Designing a minibinder for the toxin RelE

This site on RelE, a bacterial addiction module toxin, poses a mixed chemical problem. Its strands expose aliphatic and aromatic side chains, with positively charged arginines and lysines close by. A binder has to cover the greasy surface without depriving those charges of water or a partner.

The target sequence is: MRIISKKILRDFWGLHSGCEQALKSWYLETSQANWKNFNELKIEYPNASILKDNRVVFNIKGNSYRLIVKINFDFQMVWVRFIGTHSEYDKIDATKI

The starting binder, a helical design of 63 residues, is: MSPEQRRRRAENARRGRSLARRLRARGMPEFAAALGEFVTGMIAIDDDEGVEEAFEWARELLQ

Predicted complex (target, then binder):
Amino acid sequence: MRIISKKILRDFWGLHSGCEQALKSWYLETSQANWKNFNELKIEYPNASILKDNRVVFNIKGNSYRLIVKINFDFQMVWVRFIGTHSEYDKIDATKI
Amino acid sequence: MSPEQRRRRAENARRGRSLARRLRARGMPEFAAALGEFVTGMIAIDDDEGVEEAFEWARELLQ
């Protein structure tokens, strides 16, 4: 799938080096994936949360970080909406960001 | 915001609108709408790499 964008993730792990390997692994796996629907995504990421408006919340490095994306399976596109610590995630509305 | 950033944002917005028009002309209005959303979002945070990814995606659709 195409991910927009790697820069958002790279800027974050530059400030939070503890998630660098976990975010790079997610980026590589997602870039190589051809998920047709949320069920196929959940096979690889069973702890991912599916939200309305095609949003997904991934847990990165256990419970330490949250990654919010919008996914369009027809376009094979993943749009990064948010990456942050779990405390930063608690301050935003994942359905609206 | 610097004069250079302002010019870059305007140029990226113009490129985005041009590609969206071409997608609509090809009968791809939903792809044109998605491109507009991506470019607007990436411009708002000065993500030039994200803008280029969106443009590359649009160019692939137009081939």

Every structure here is computed, and every verdict on binding is inferred from those structures, with nothing measured.

In the starting model, the binder's second helix lies across target residues F75, M77, W79, I4 and I8. The loop after it meets target S5 and K7, and the third helix offers glutamates to target R2 and R10. All mutations are in the binder. Each mutant is built from and compared with the reference, the best design so far, which changes only when a mutant improves on it.

Is the mutant with A to Y at position 34 predicted to bind worse than the reference? No, it is about equivalent, and the alanine stays. On the second helix, A34 rests against target F75, while tyrosine also reaches N72 and M77. Binder E53 and E56 lose their salt bridges to target R2, however, which may cancel the benefit of wider packing.

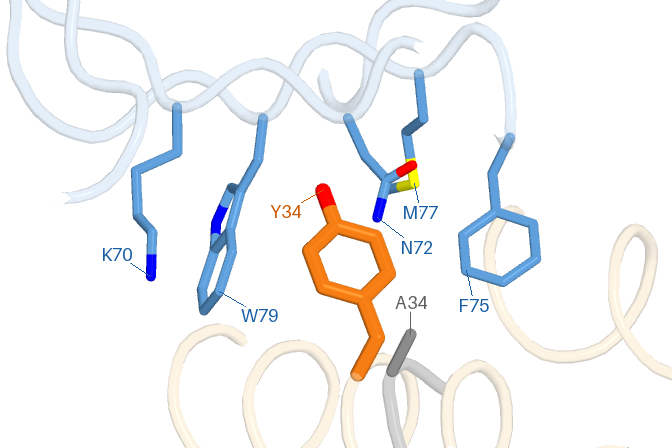
A to Y at position 34, with the old side chain gray, the new one orange, and target K70, N72, F75, M77 and W79 blue. Each close-up shows one of several predicted models, with close polar atoms joined by dashes; the text counts only contacts that most of the models share.

If you try G to L at position 50, what should you anticipate for binding? A predicted decline. G50, on the third helix, just grazes target I4 and S5, and the leucine mutant has no reliable bound model. The helix probably passes too close to the target here to admit a bulky side chain.

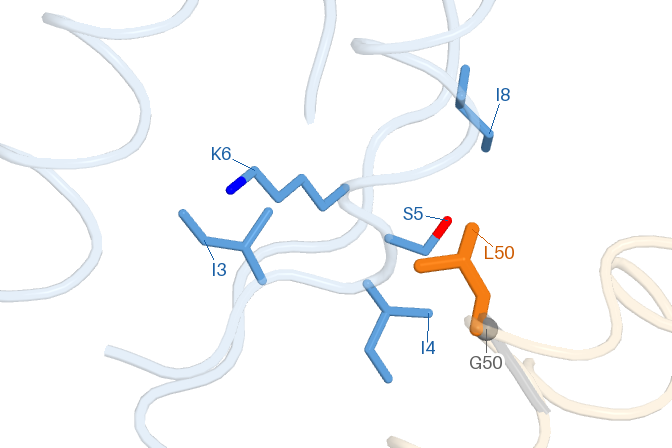
G to L at position 50, laid onto the reference pose, near target I4, S5 and I8.

Is E to R at position 53 predicted to improve on the reference? No, it is a step backward. E53, also on the third helix, forms a salt bridge with target R2, and with arginine the binder's placement becomes uncertain. Reversing the charge plausibly turns attraction into repulsion.

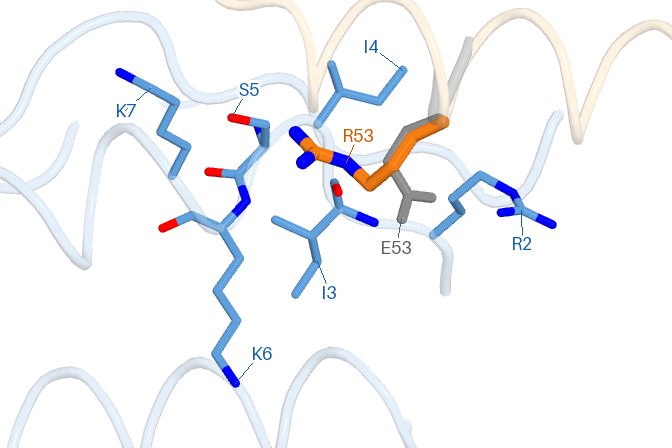
E to R at position 53, laid onto the reference pose, with target R2 through K7.

Does A to E at position 54 make predicted binding worse? Yes, it does. A54 lightly brushes target I4 from the third helix, and the mutant yields no trustworthy complex. A longer, charged side chain is likely hard to accommodate beside that hydrophobic residue.

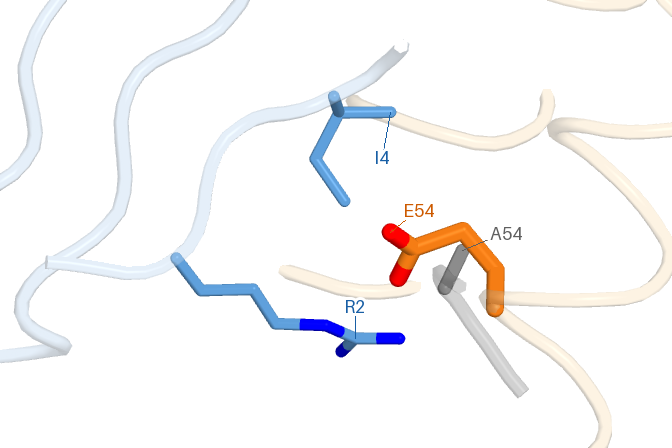
A to E at position 54, with target R2 and I4.

What would you expect from A to Y at position 54? A decline in modelled binding. Alanine's faint contact with target I4 again gives way to an uncertain pose. Since both a charged and an aromatic replacement fare worse, limited room is the simplest inference.

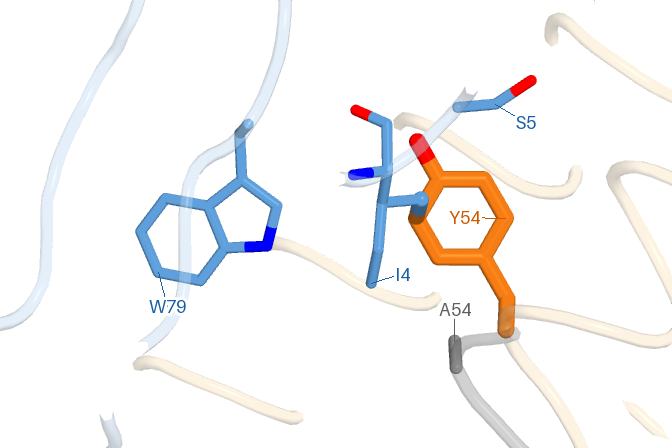
A to Y at position 54, with target I4, S5 and W79.

Would D to H at position 47 be an improvement? No, it is a predicted setback. From the binder's loop, D47 hydrogen bonds to target S5 and lies against K7, whereas the histidine mutant cannot be placed with confidence. A compact, negative acceptor probably suits a hydroxyl and a neighbouring lysine better than a larger, mostly neutral ring does.

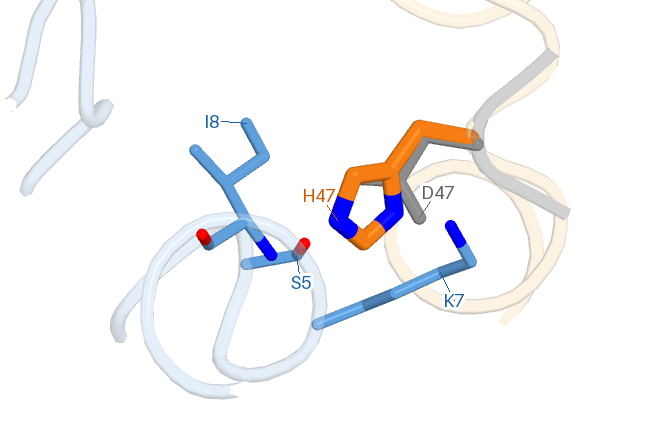
D to H at position 47, laid onto the reference pose, with target S5, K7 and I8.

Is the mutant with E to W at position 53 expected to bind worse than the reference? Yes, it is. Tryptophan cannot reproduce the salt bridge to target R2, and no dependable pose emerges. Taken with the arginine result, this suggests that the negative charge matters, although both replacements also add bulk.

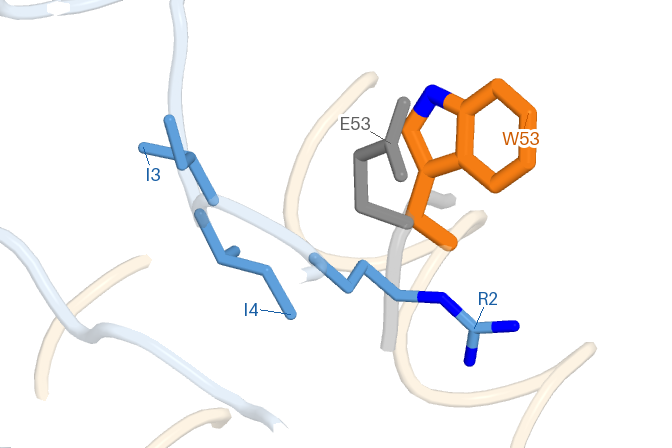
E to W at position 53, with target R2, I3 and I4.

If you make E to P at position 60, what happens to predicted binding? It declines. E60, near the end of the third helix, also pairs with target R2, and the mutant's binding mode is unresolved. Proline removes the charge and disrupts helical hydrogen bonding, so either effect could be responsible.

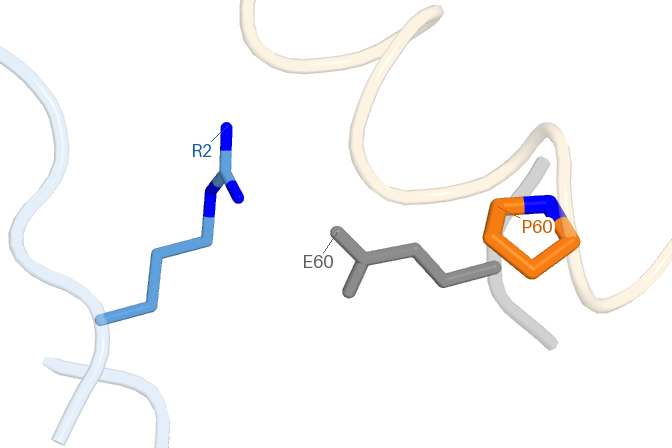
E to P at position 60, with target R2.

Is F to A at position 31 predicted to improve on the reference? Yes, and this mutant becomes the new reference. Both phenylalanine and alanine sit against target F75 from early in the second helix, so the contacts do not explain the gain. They do suggest that the binder can meet F75 without a ring here.

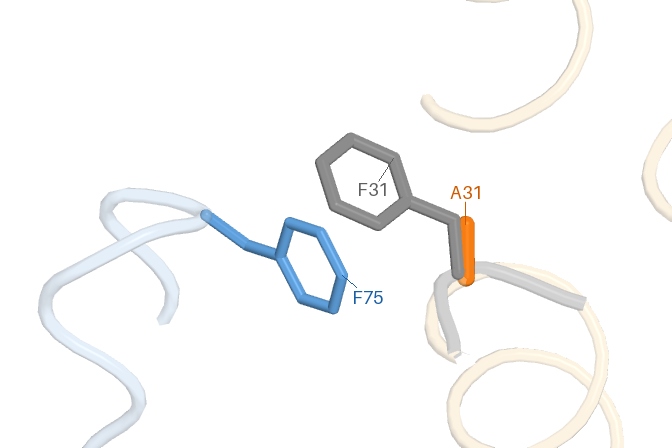
F to A at position 31, with target F75.

Does G to W at position 50 leave predicted binding worse? Yes, far worse. Where glycine skims target I4 and S5, tryptophan leaves the binder without a convincing placement. As with leucine, the likely trouble is a large side chain in a narrow gap.

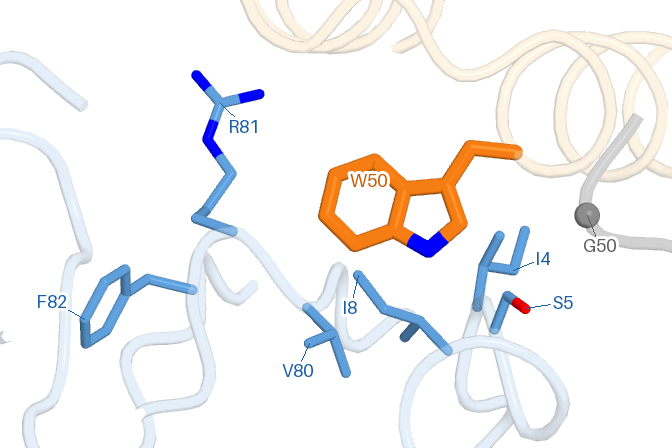
G to W at position 50, with target I4, S5, I8 and V80 through F82.

What should you anticipate from E to W at position 30? A large decline in predicted binding. E30, on the second helix, makes only glancing contact with target F75 in this reference. Tryptophan packs against target N72 and F75, but binder E53 loses its packing and salt bridge with target R2. Bulk at this edge may shift the binder at the expense of a more valuable interaction.

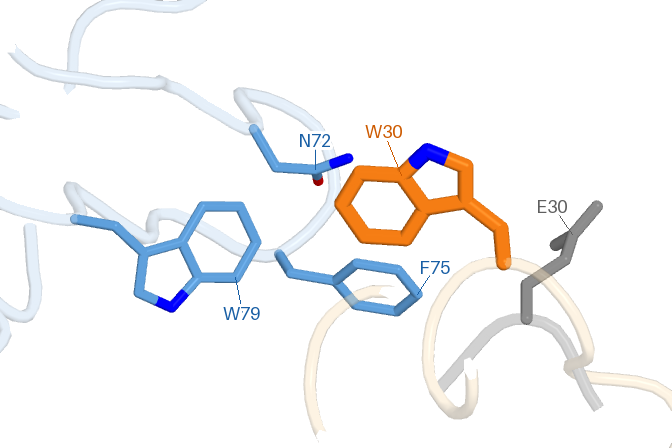
E to W at position 30, with target N72, F75 and W79.

Does E to P at position 37 count as an improvement? No, it is predicted to be a long step backward. E37 lies against target W79, while proline only brushes R81. Binder M42 also loses target W79, and binder E53 and E56 lose their salt bridges to target R2. Such scattered losses fit a proline distorting the middle of the second helix.

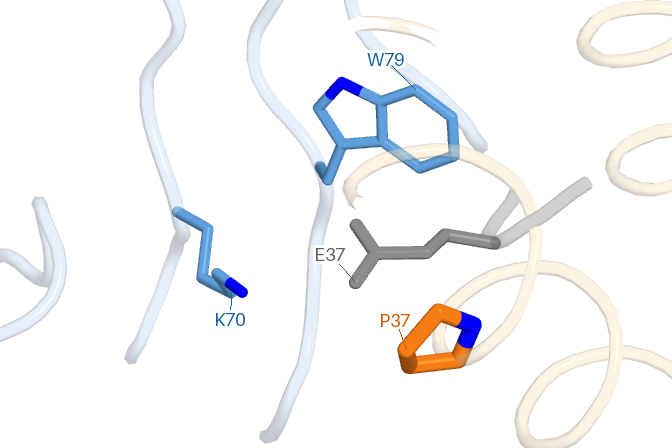
E to P at position 37, with target K70 and W79.

Is the mutant with P to E at position 29 predicted to be worse? No, it is about equivalent, and is not kept. Neither residue keeps a consistent contact with the target from the start of the second helix. Binder E30 now comes near the like-charged target D74, with no evident net cost.

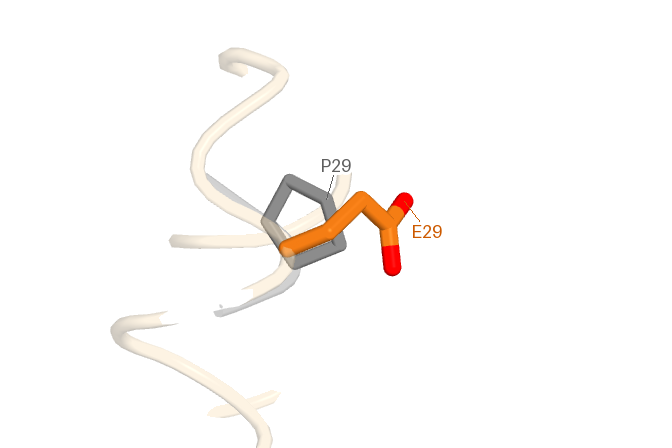
P to E at position 29, with no target residue close enough to draw.

If you try E to Q at position 30, what is the expected effect on binding? Essentially no change, so the glutamate stays. Both side chains merely graze target F75, which suggests that the charge here contributes little.

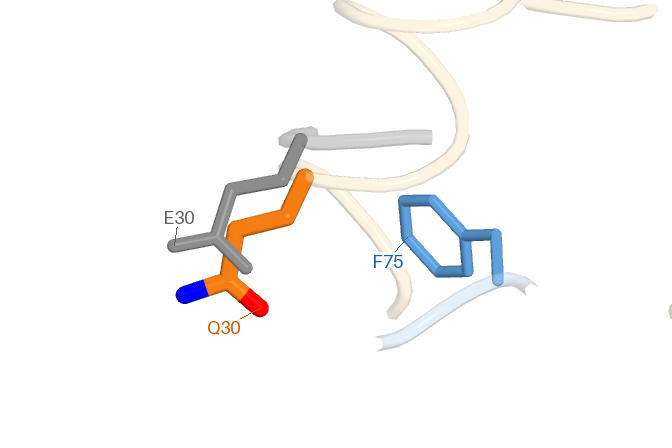
E to Q at position 30, with target F75.

Is A to Y at position 34, now alongside binder A31, predicted to be an improvement? Yes, and it is carried forward into the reference. Tyrosine again extends the contact from target F75 to N72 and M77. Binder E53 stops packing against target R2, but this time no salt bridge is lost. The earlier tyrosine mutant differs only in having F31, so removing that ring, about a helical turn away, may let the tyrosine settle more comfortably.

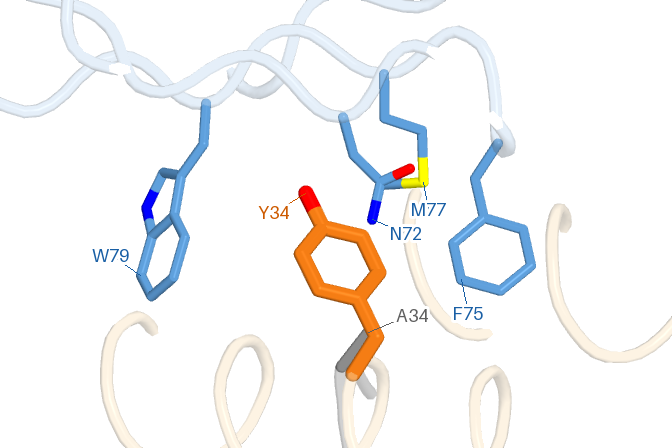
A to Y at position 34, with target N72, F75, M77 and W79.

Does F to S at position 38 make predicted binding worse? No, it makes it far better, and this mutant becomes the reference. From the second helix, F38 contacts target I4 and W79, while serine touches only W79. Binder M42 loses target W79, but binder E53 regains its packing against target R2. The smaller residue may relieve crowding and let the helices seat better, though the contacts alone do not account for so large a gain.

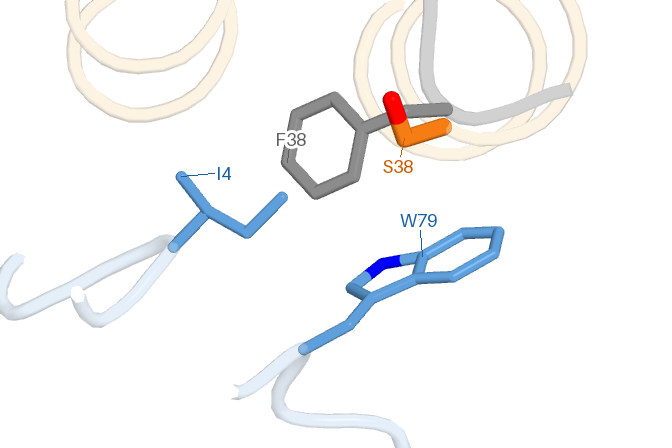
F to S at position 38, with target I4 and W79.

What would you anticipate from E to N at position 56? Essentially no change in predicted binding, and the reference stands. On the third helix, E56 forms a salt bridge with target R2, which the shorter, neutral asparagine scarcely reaches. Binder E53 and E60 probably satisfy that arginine well enough.

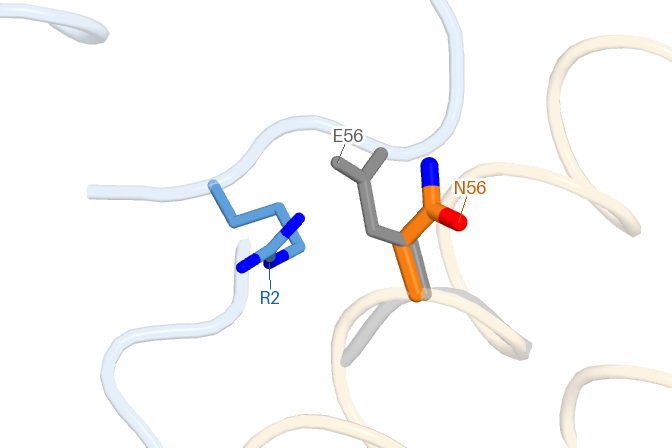
E to N at position 56, with target R2.

The best design overall combines F to A at position 31, A to Y at position 34 and F to S at position 38. It is predicted to bind far better than the start, and its interface is modelled with confidence.

Its sequence is: MSPEQRRRRAENARRGRSLARRLRARGMPEAAAYLGESVTGMIAIDDDEGVEEAFEWARELLQ

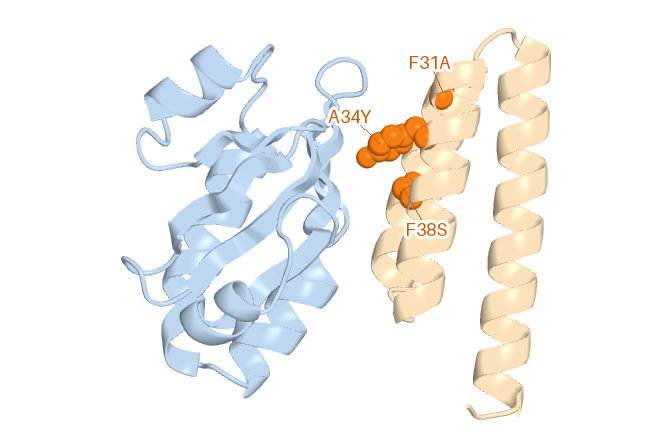
The whole final complex, with the target pale blue, the binder pale orange and the side chains that differ from the start as orange spheres.

The predictions favor a binder that covers RelE's hydrophobic strands with selectively placed bulk. Binder Y34 and W57 cover target F75 and M77, while binder M42 and I45 meet target I4 and I8, respectively. Small residues are preferred to phenylalanine at binder positions 31 and 38, and the tyrosine at 34 helps only once 31 is alanine.

Around that patch, the models favor acidic side chains. Binder D47 meets target S5 and K7, and binder E53 and E60 pair with target R2, while the charge of binder E56 appears dispensable. Binder E37 and E49 add salt bridges to target K70 and R10, though no mutant isolates their worth. The predictions argue against enlarging binder G50 or A54, putting tryptophan at 30, trading the acids at 47 and 53 for larger neutral or positive residues, and placing proline at helical positions 37 or 60.